The surface this binder covers is mostly helical and rich in nonpolar side chains, with several glycines, an adjoining loop and a few charged residues. It belongs to a Rap1a immunity protein domain-containing protein from Glaciimonas immobilis, and the binder is a 67-residue minibinder that meets it with two helices. All structures and outcomes here are a structural model's predictions, plausible but not checked by measurement.

The target sequence: MQLLKFSLAAIFFILMSGESSADGGNIYYSGNNLMRWIGSDDRINASRPTGGDFLDSGTLIGYVTGSSDAFSGYLFCPPSGATVGQLMAVTKKYVSDRPARWNESASDLVIDALKDAFPCAKRK

The starting binder: SKKLIKKLKKLKEQIKEMIKTAKEMKKEIRKSIKKNGPDSEETKKLIRMYIAYMGYMYYSVPKQLLN

The two are predicted to dock like this:
């Protein structure tokens, strides 16, 4: 008898597997998707947003806060007073300023943005 | 309302499972950092998966509350 697990992780994996396996790498989303989410997030504050704008903003927030929760103190070192809004702002600027990198992994770009803004102190 | 309370309890259980899965993914990333280094393609692949999952968490929870 096989135990079927209908967790959100299983649903996520099924959805990602069905997206397409022919993209040449497991990047999930690119800098082009980040730019769309950035645009959607900006619209929430500036105009009457759609439901899709809120979902895009949520995805962007998940990317930034997920990176910070897992890797602050390890890959990058934000100061103790850094807010989610500040992390979002440095990420938006970094990606927006680098259109030559928009074909790259969204996750890689977010990590690199936070490394650039908040390098950890060099020991030794 | 009883209906809303049941919905919130069910969502709470789903969030618990998602957090547990995220913790497991972080463990796999830490293993890969140790084995392959933080800049290896194997580690980057795992990081991409984890961060995409975190994006899905922040997408899906609000979506369920709107419905």

Each trial makes one swap in the parent, the best design up to that point, and is compared with it.

Trial 1 makes Y56->D in the binder's second helix, and the variant ranks far worse. The tyrosine lies against target F12, whereas the aspartate variant cannot be placed reliably on the target. A short, charged side chain is probably a poor substitute for a ring beside phenylalanine.

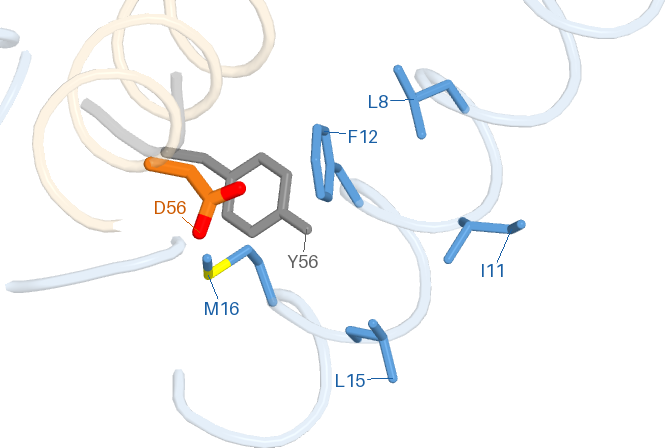
Y56->D near target L8, I11 and F12, with the old side chain in gray, the new one in orange and target residues in blue. The close-ups each come from a single predicted structure, whose polar contacts are dashed; the text follows the consensus of the predictions, so the two can differ.

In trial 2, R48->Y, also in the second helix, comes out far behind in the prediction. The arginine rests along target I27, Y28 and S107 and forms a salt bridge with target D108. Tyrosine offers bulk but no positive charge, which may be why the binder's position becomes uncertain.

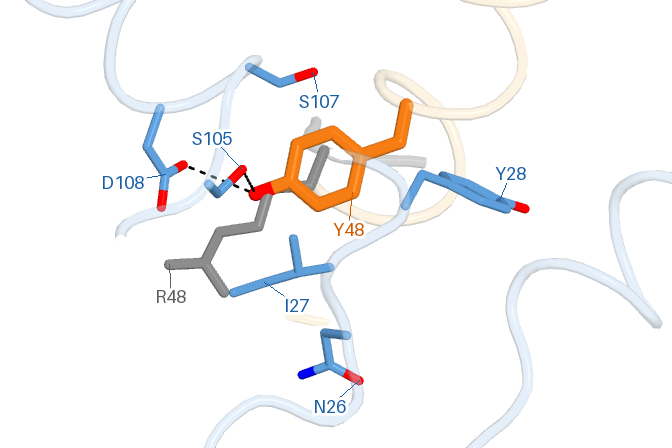
R48->Y near target I27, Y28, S107 and D108.

Trial 3 tries Y53->M on the same helix and ranks worse. The parent's ring touches target A9 and F12, but with methionine no dependable arrangement emerges. Being nonpolar may not suffice here, since a flexible chain lacks the broad face of a ring.

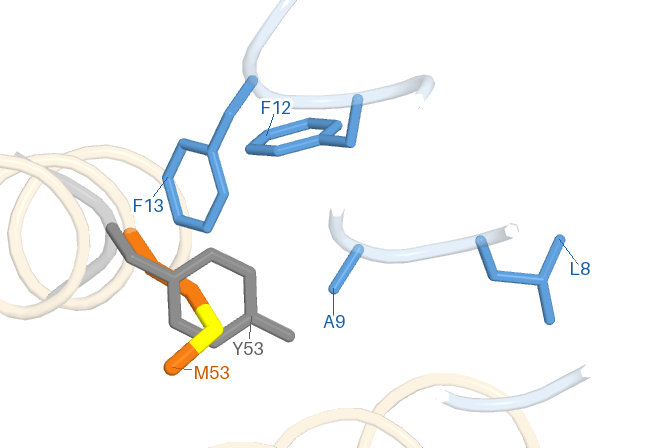
Y53->M near target A9, F12 and F13.

Y58->I, further along the second helix, leaves trial 4 far behind. The tyrosine covers target G58, I61 and G62, where the glycines expose the helix backbone to a flat ring. Short, branched isoleucine probably cannot span that patch, and the model settles on no clear complex.

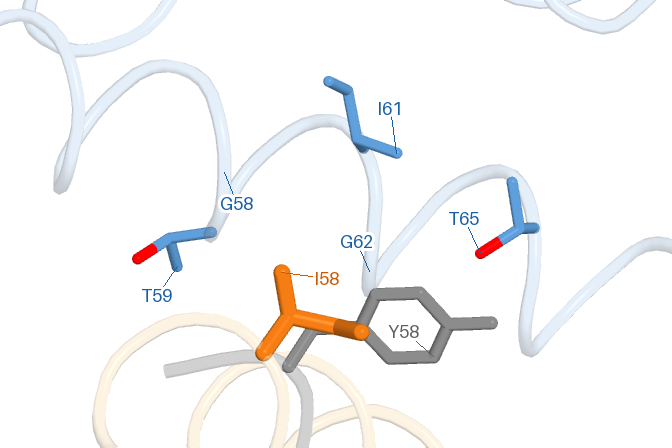
Y58->I near target G58, I61, G62 and T65.

Trial 5 brings I47->L to the second helix, and it ranks far worse. Isoleucine touches target F71, while the leucine variant has no trustworthy placement. The two side chains differ only in where they branch, so shape may matter, but the contacts do not explain so large a drop.

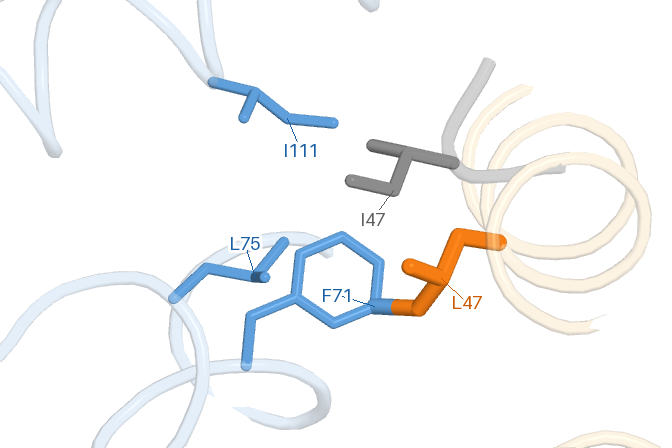
I47->L near target F71, L75 and I111.

With A52->V, trial 6 comes out behind the parent. Alanine sits on the second helix against target F12 and Y28, and valine leaves the docking in doubt. Valine branches right beside the backbone, which could be awkward for the helix or for the fit between those rings.

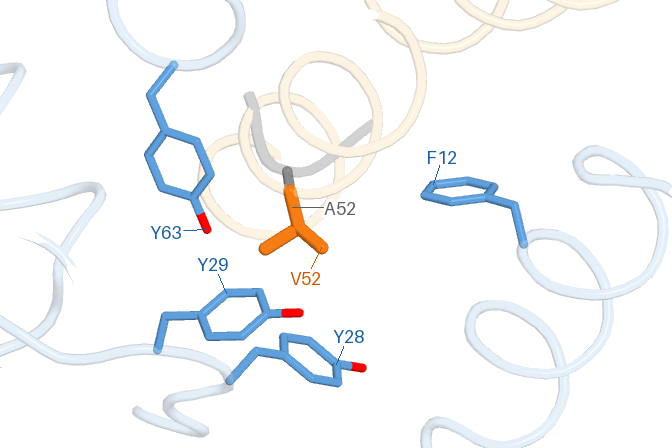
A52->V near target F12, Y28, Y29 and Y63.

Trial 7 makes S60->Y, late in the second helix, and ranks better. Serine has no lasting contact with the target, but tyrosine reaches target L8. Elsewhere, binder Q14 also meets L8, and binder M25 and M49 meet target F13. The ring appears to extend the nonpolar interface and help seat its neighbours. Y60 is carried forward.

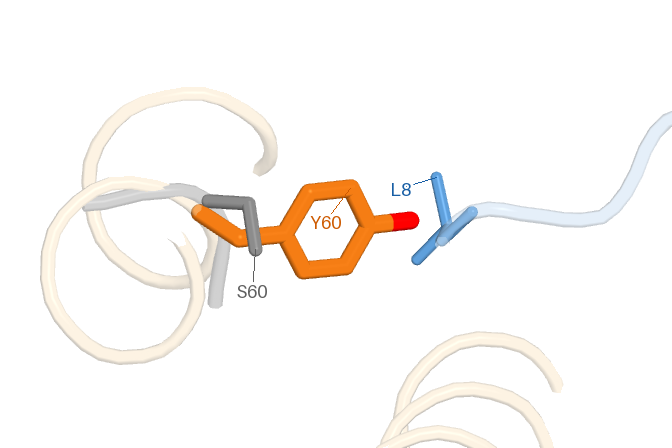
S60->Y near target L8.

In trial 8, I51->Y ranks far worse than the new parent. This second-helix isoleucine nestles among target Y63, S67, F71, S107 and I111. So enclosed a site probably cannot accommodate tyrosine's long, rigid ring and hydroxyl, and the variant finds no convincing fit.

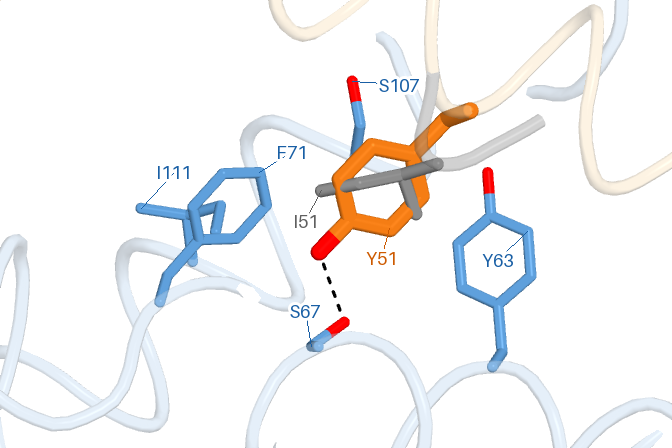
I51->Y near target Y63, S67, F71, S107 and I111.

Next door, Y50->D puts trial 9 far behind in the prediction. The tyrosine lies over target G66 and A70, and with aspartate the complex is poorly defined. The swap removes a ring and brings a negative charge near target D69, and either could contribute.

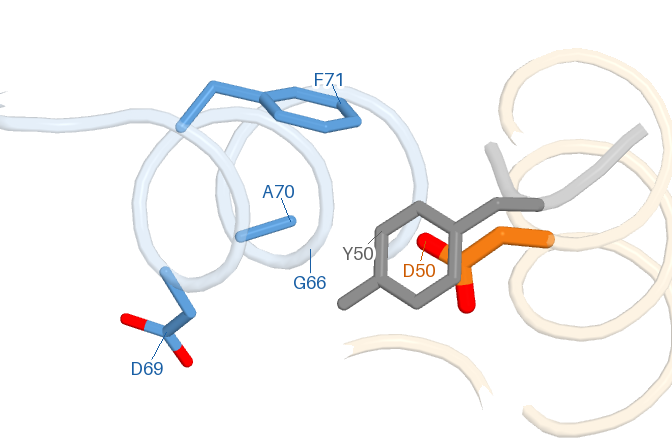
Y50->D near target G66, D69, A70 and F71.

Trial 10 revisits a second-helix position with Y53->R and ranks far worse. Arginine keeps the contact with target F12 but drops target A9. Binder Y50 gains target F71, while binder M18, T21 and R48 lose target L8, A9 and Y28, respectively. Together with the methionine result, this suggests that the site prefers a ring to a flexible chain, especially a charged one.

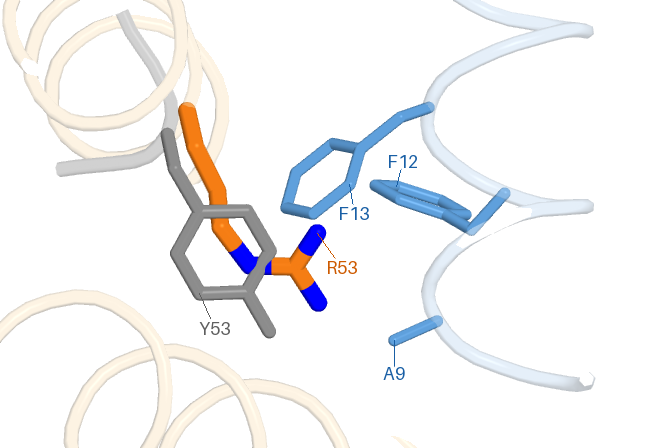
Y53->R near target A9, F12 and F13.

P62->V, toward the end of the second helix, sends trial 11 far ahead. Proline only grazes target F54 and L55, whereas valine sits firmly against both. Binder Y58 also gains a hydrogen bond to target T65, though binder A52 loses target F12. Valine supplies the backbone NH that proline lacks, so a more regular helix may add to the benefit of closer nonpolar contact. V62 joins Y60 in the parent.

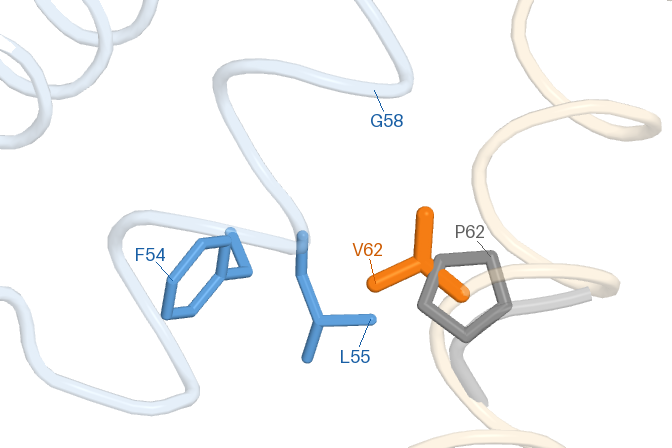
P62->V near target F54, L55 and G58.

Trial 12 makes L66->M near the binder's C-terminus and ranks about level with the parent. Both side chains touch target G51 and L55, so this end of the interface seems to accept either nonpolar shape. Leucine stays.

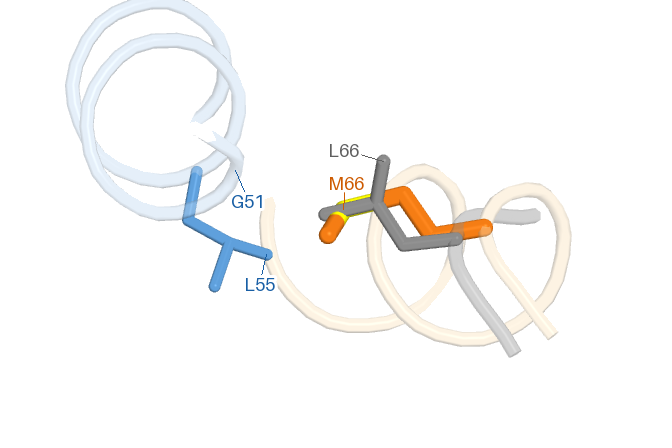
L66->M near target G51 and L55.

For trial 13 the swap is R48->L, which comes out far behind. Arginine's contacts with target I27, Y28 and S107 and its salt bridge to target D108 give way to an unresolved placement. Neither leucine nor tyrosine replaces it, which points to a need for its positive charge, its reach, or both.

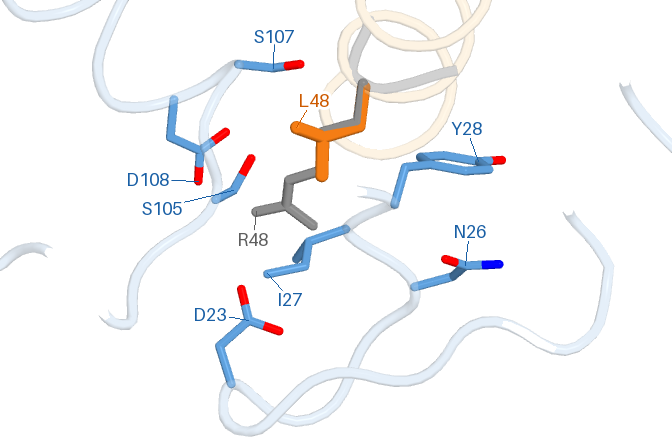
R48->L, with the variant laid onto the earlier design's pose, near target I27, Y28, S107 and D108.

Trial 14 tries I51->L and ranks better. Leucine keeps target Y63, S107 and I111, gives up target F71, and picks up target G66 and S67. Binder D39, in the loop between the helices, gains a salt bridge with target K115, and binder A52 regains target F12. Given the tyrosine result, this pocket seems to favor an aliphatic side chain of about the original size, with leucine's branching the better match. L51 is carried forward alongside Y60 and V62.

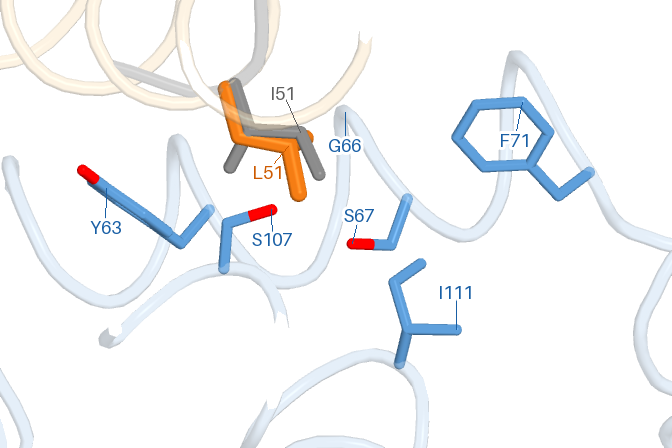
I51->L near target Y63, G66, S67, F71, S107 and I111.

K63->A, late in the second helix, leaves the ranking essentially unchanged in trial 15. Lysine leans on target L55, which alanine hardly reaches, while binder Y56 gains a hydrogen bond to the backbone of target L8. The lysine contact may be minor, or the changes may offset each other. The parent keeps K63.

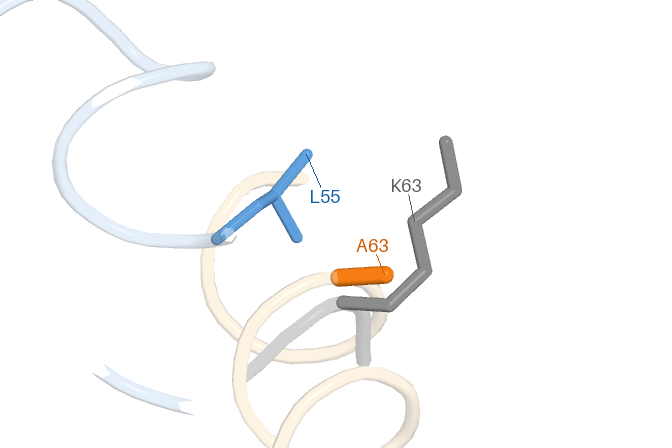
K63->A near target L55.

Trial 16 makes R30->K in the binder's first helix and comes out about even. Arginine only brushes target A70, and lysine makes no persistent contact. A swap that preserves charge at the rim probably has little to disturb, and R30 remains.

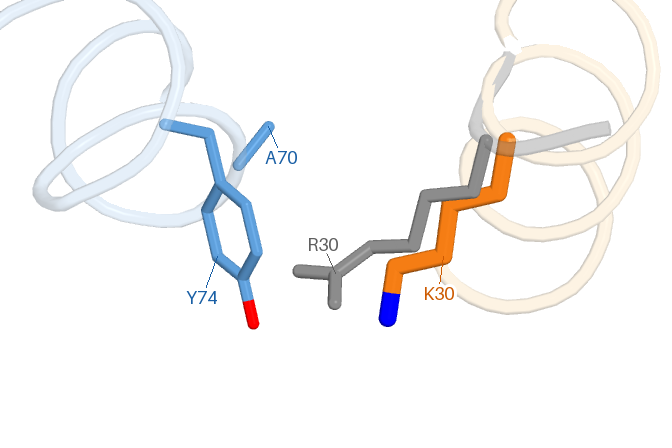
R30->K near target A70 and Y74.

In trial 17, A52->H ranks much the same as the parent. Histidine keeps target Y28 and trades target F12 for Y29, while binder Q14, M49 and Y53 lose target L8, F13 and F12, respectively. Since this larger residue is tolerated, valine's setback more likely reflects branching than size, although the two were tried in different parents. Alanine is retained.

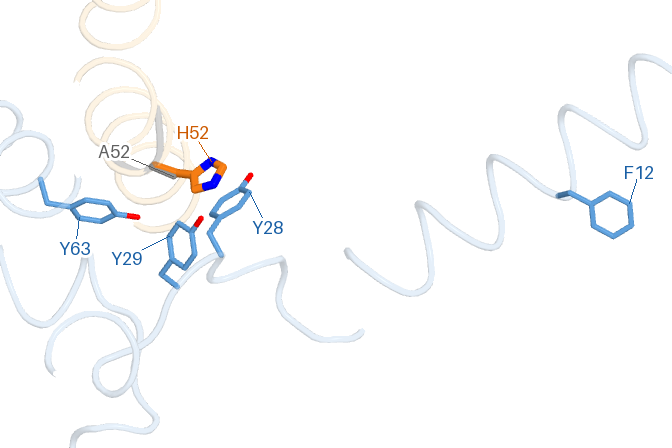
A52->H near target F12, Y28, Y29 and Y63.

The best design overall is the one from trial 14, combining S60->Y, P62->V and I51->L. It ranks far better than the start, and its interface is predicted with confidence.

Its sequence: SKKLIKKLKKLKEQIKEMIKTAKEMKKEIRKSIKKNGPDSEETKKLIRMYLAYMGYMYYYVVKQLLN

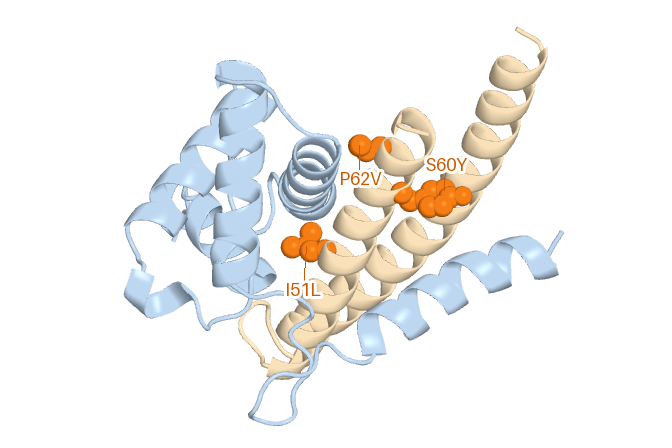
The whole final complex, with the target in pale blue, the binder in pale orange and the side chains that differ from the start as orange spheres.

The predictions favor a binder whose second helix carries the interface with closely fitted side chains. Tyrosines suit the broad, exposed patches: binder Y50 over target G66 and A70, Y53 and Y56 against target F12, Y58 across target G58, I61 and G62, and Y60 on target L8. Aliphatic shape needs choosing site by site, with binder I47 against target F71 and I111, binder L51 in the pocket by target Y63 and S107, and binder V62 on target F54 and L55. Binder R48 is favored opposite target D108, and the modelled complex also pairs binder K26 with target D69 and binder D39 with target K115, though those pairs are not tested directly.

There is some freedom at binder positions 30, 63 and 66, and position 52 accepts alanine or histidine. The predictions argue against charged replacements for the tyrosines at binder positions 50, 53 and 56, methionine at 53, isoleucine at 58, and uncharged substitutes for R48. They also disfavor leucine at 47, a bulky ring at 51, valine at 52 and proline at 62.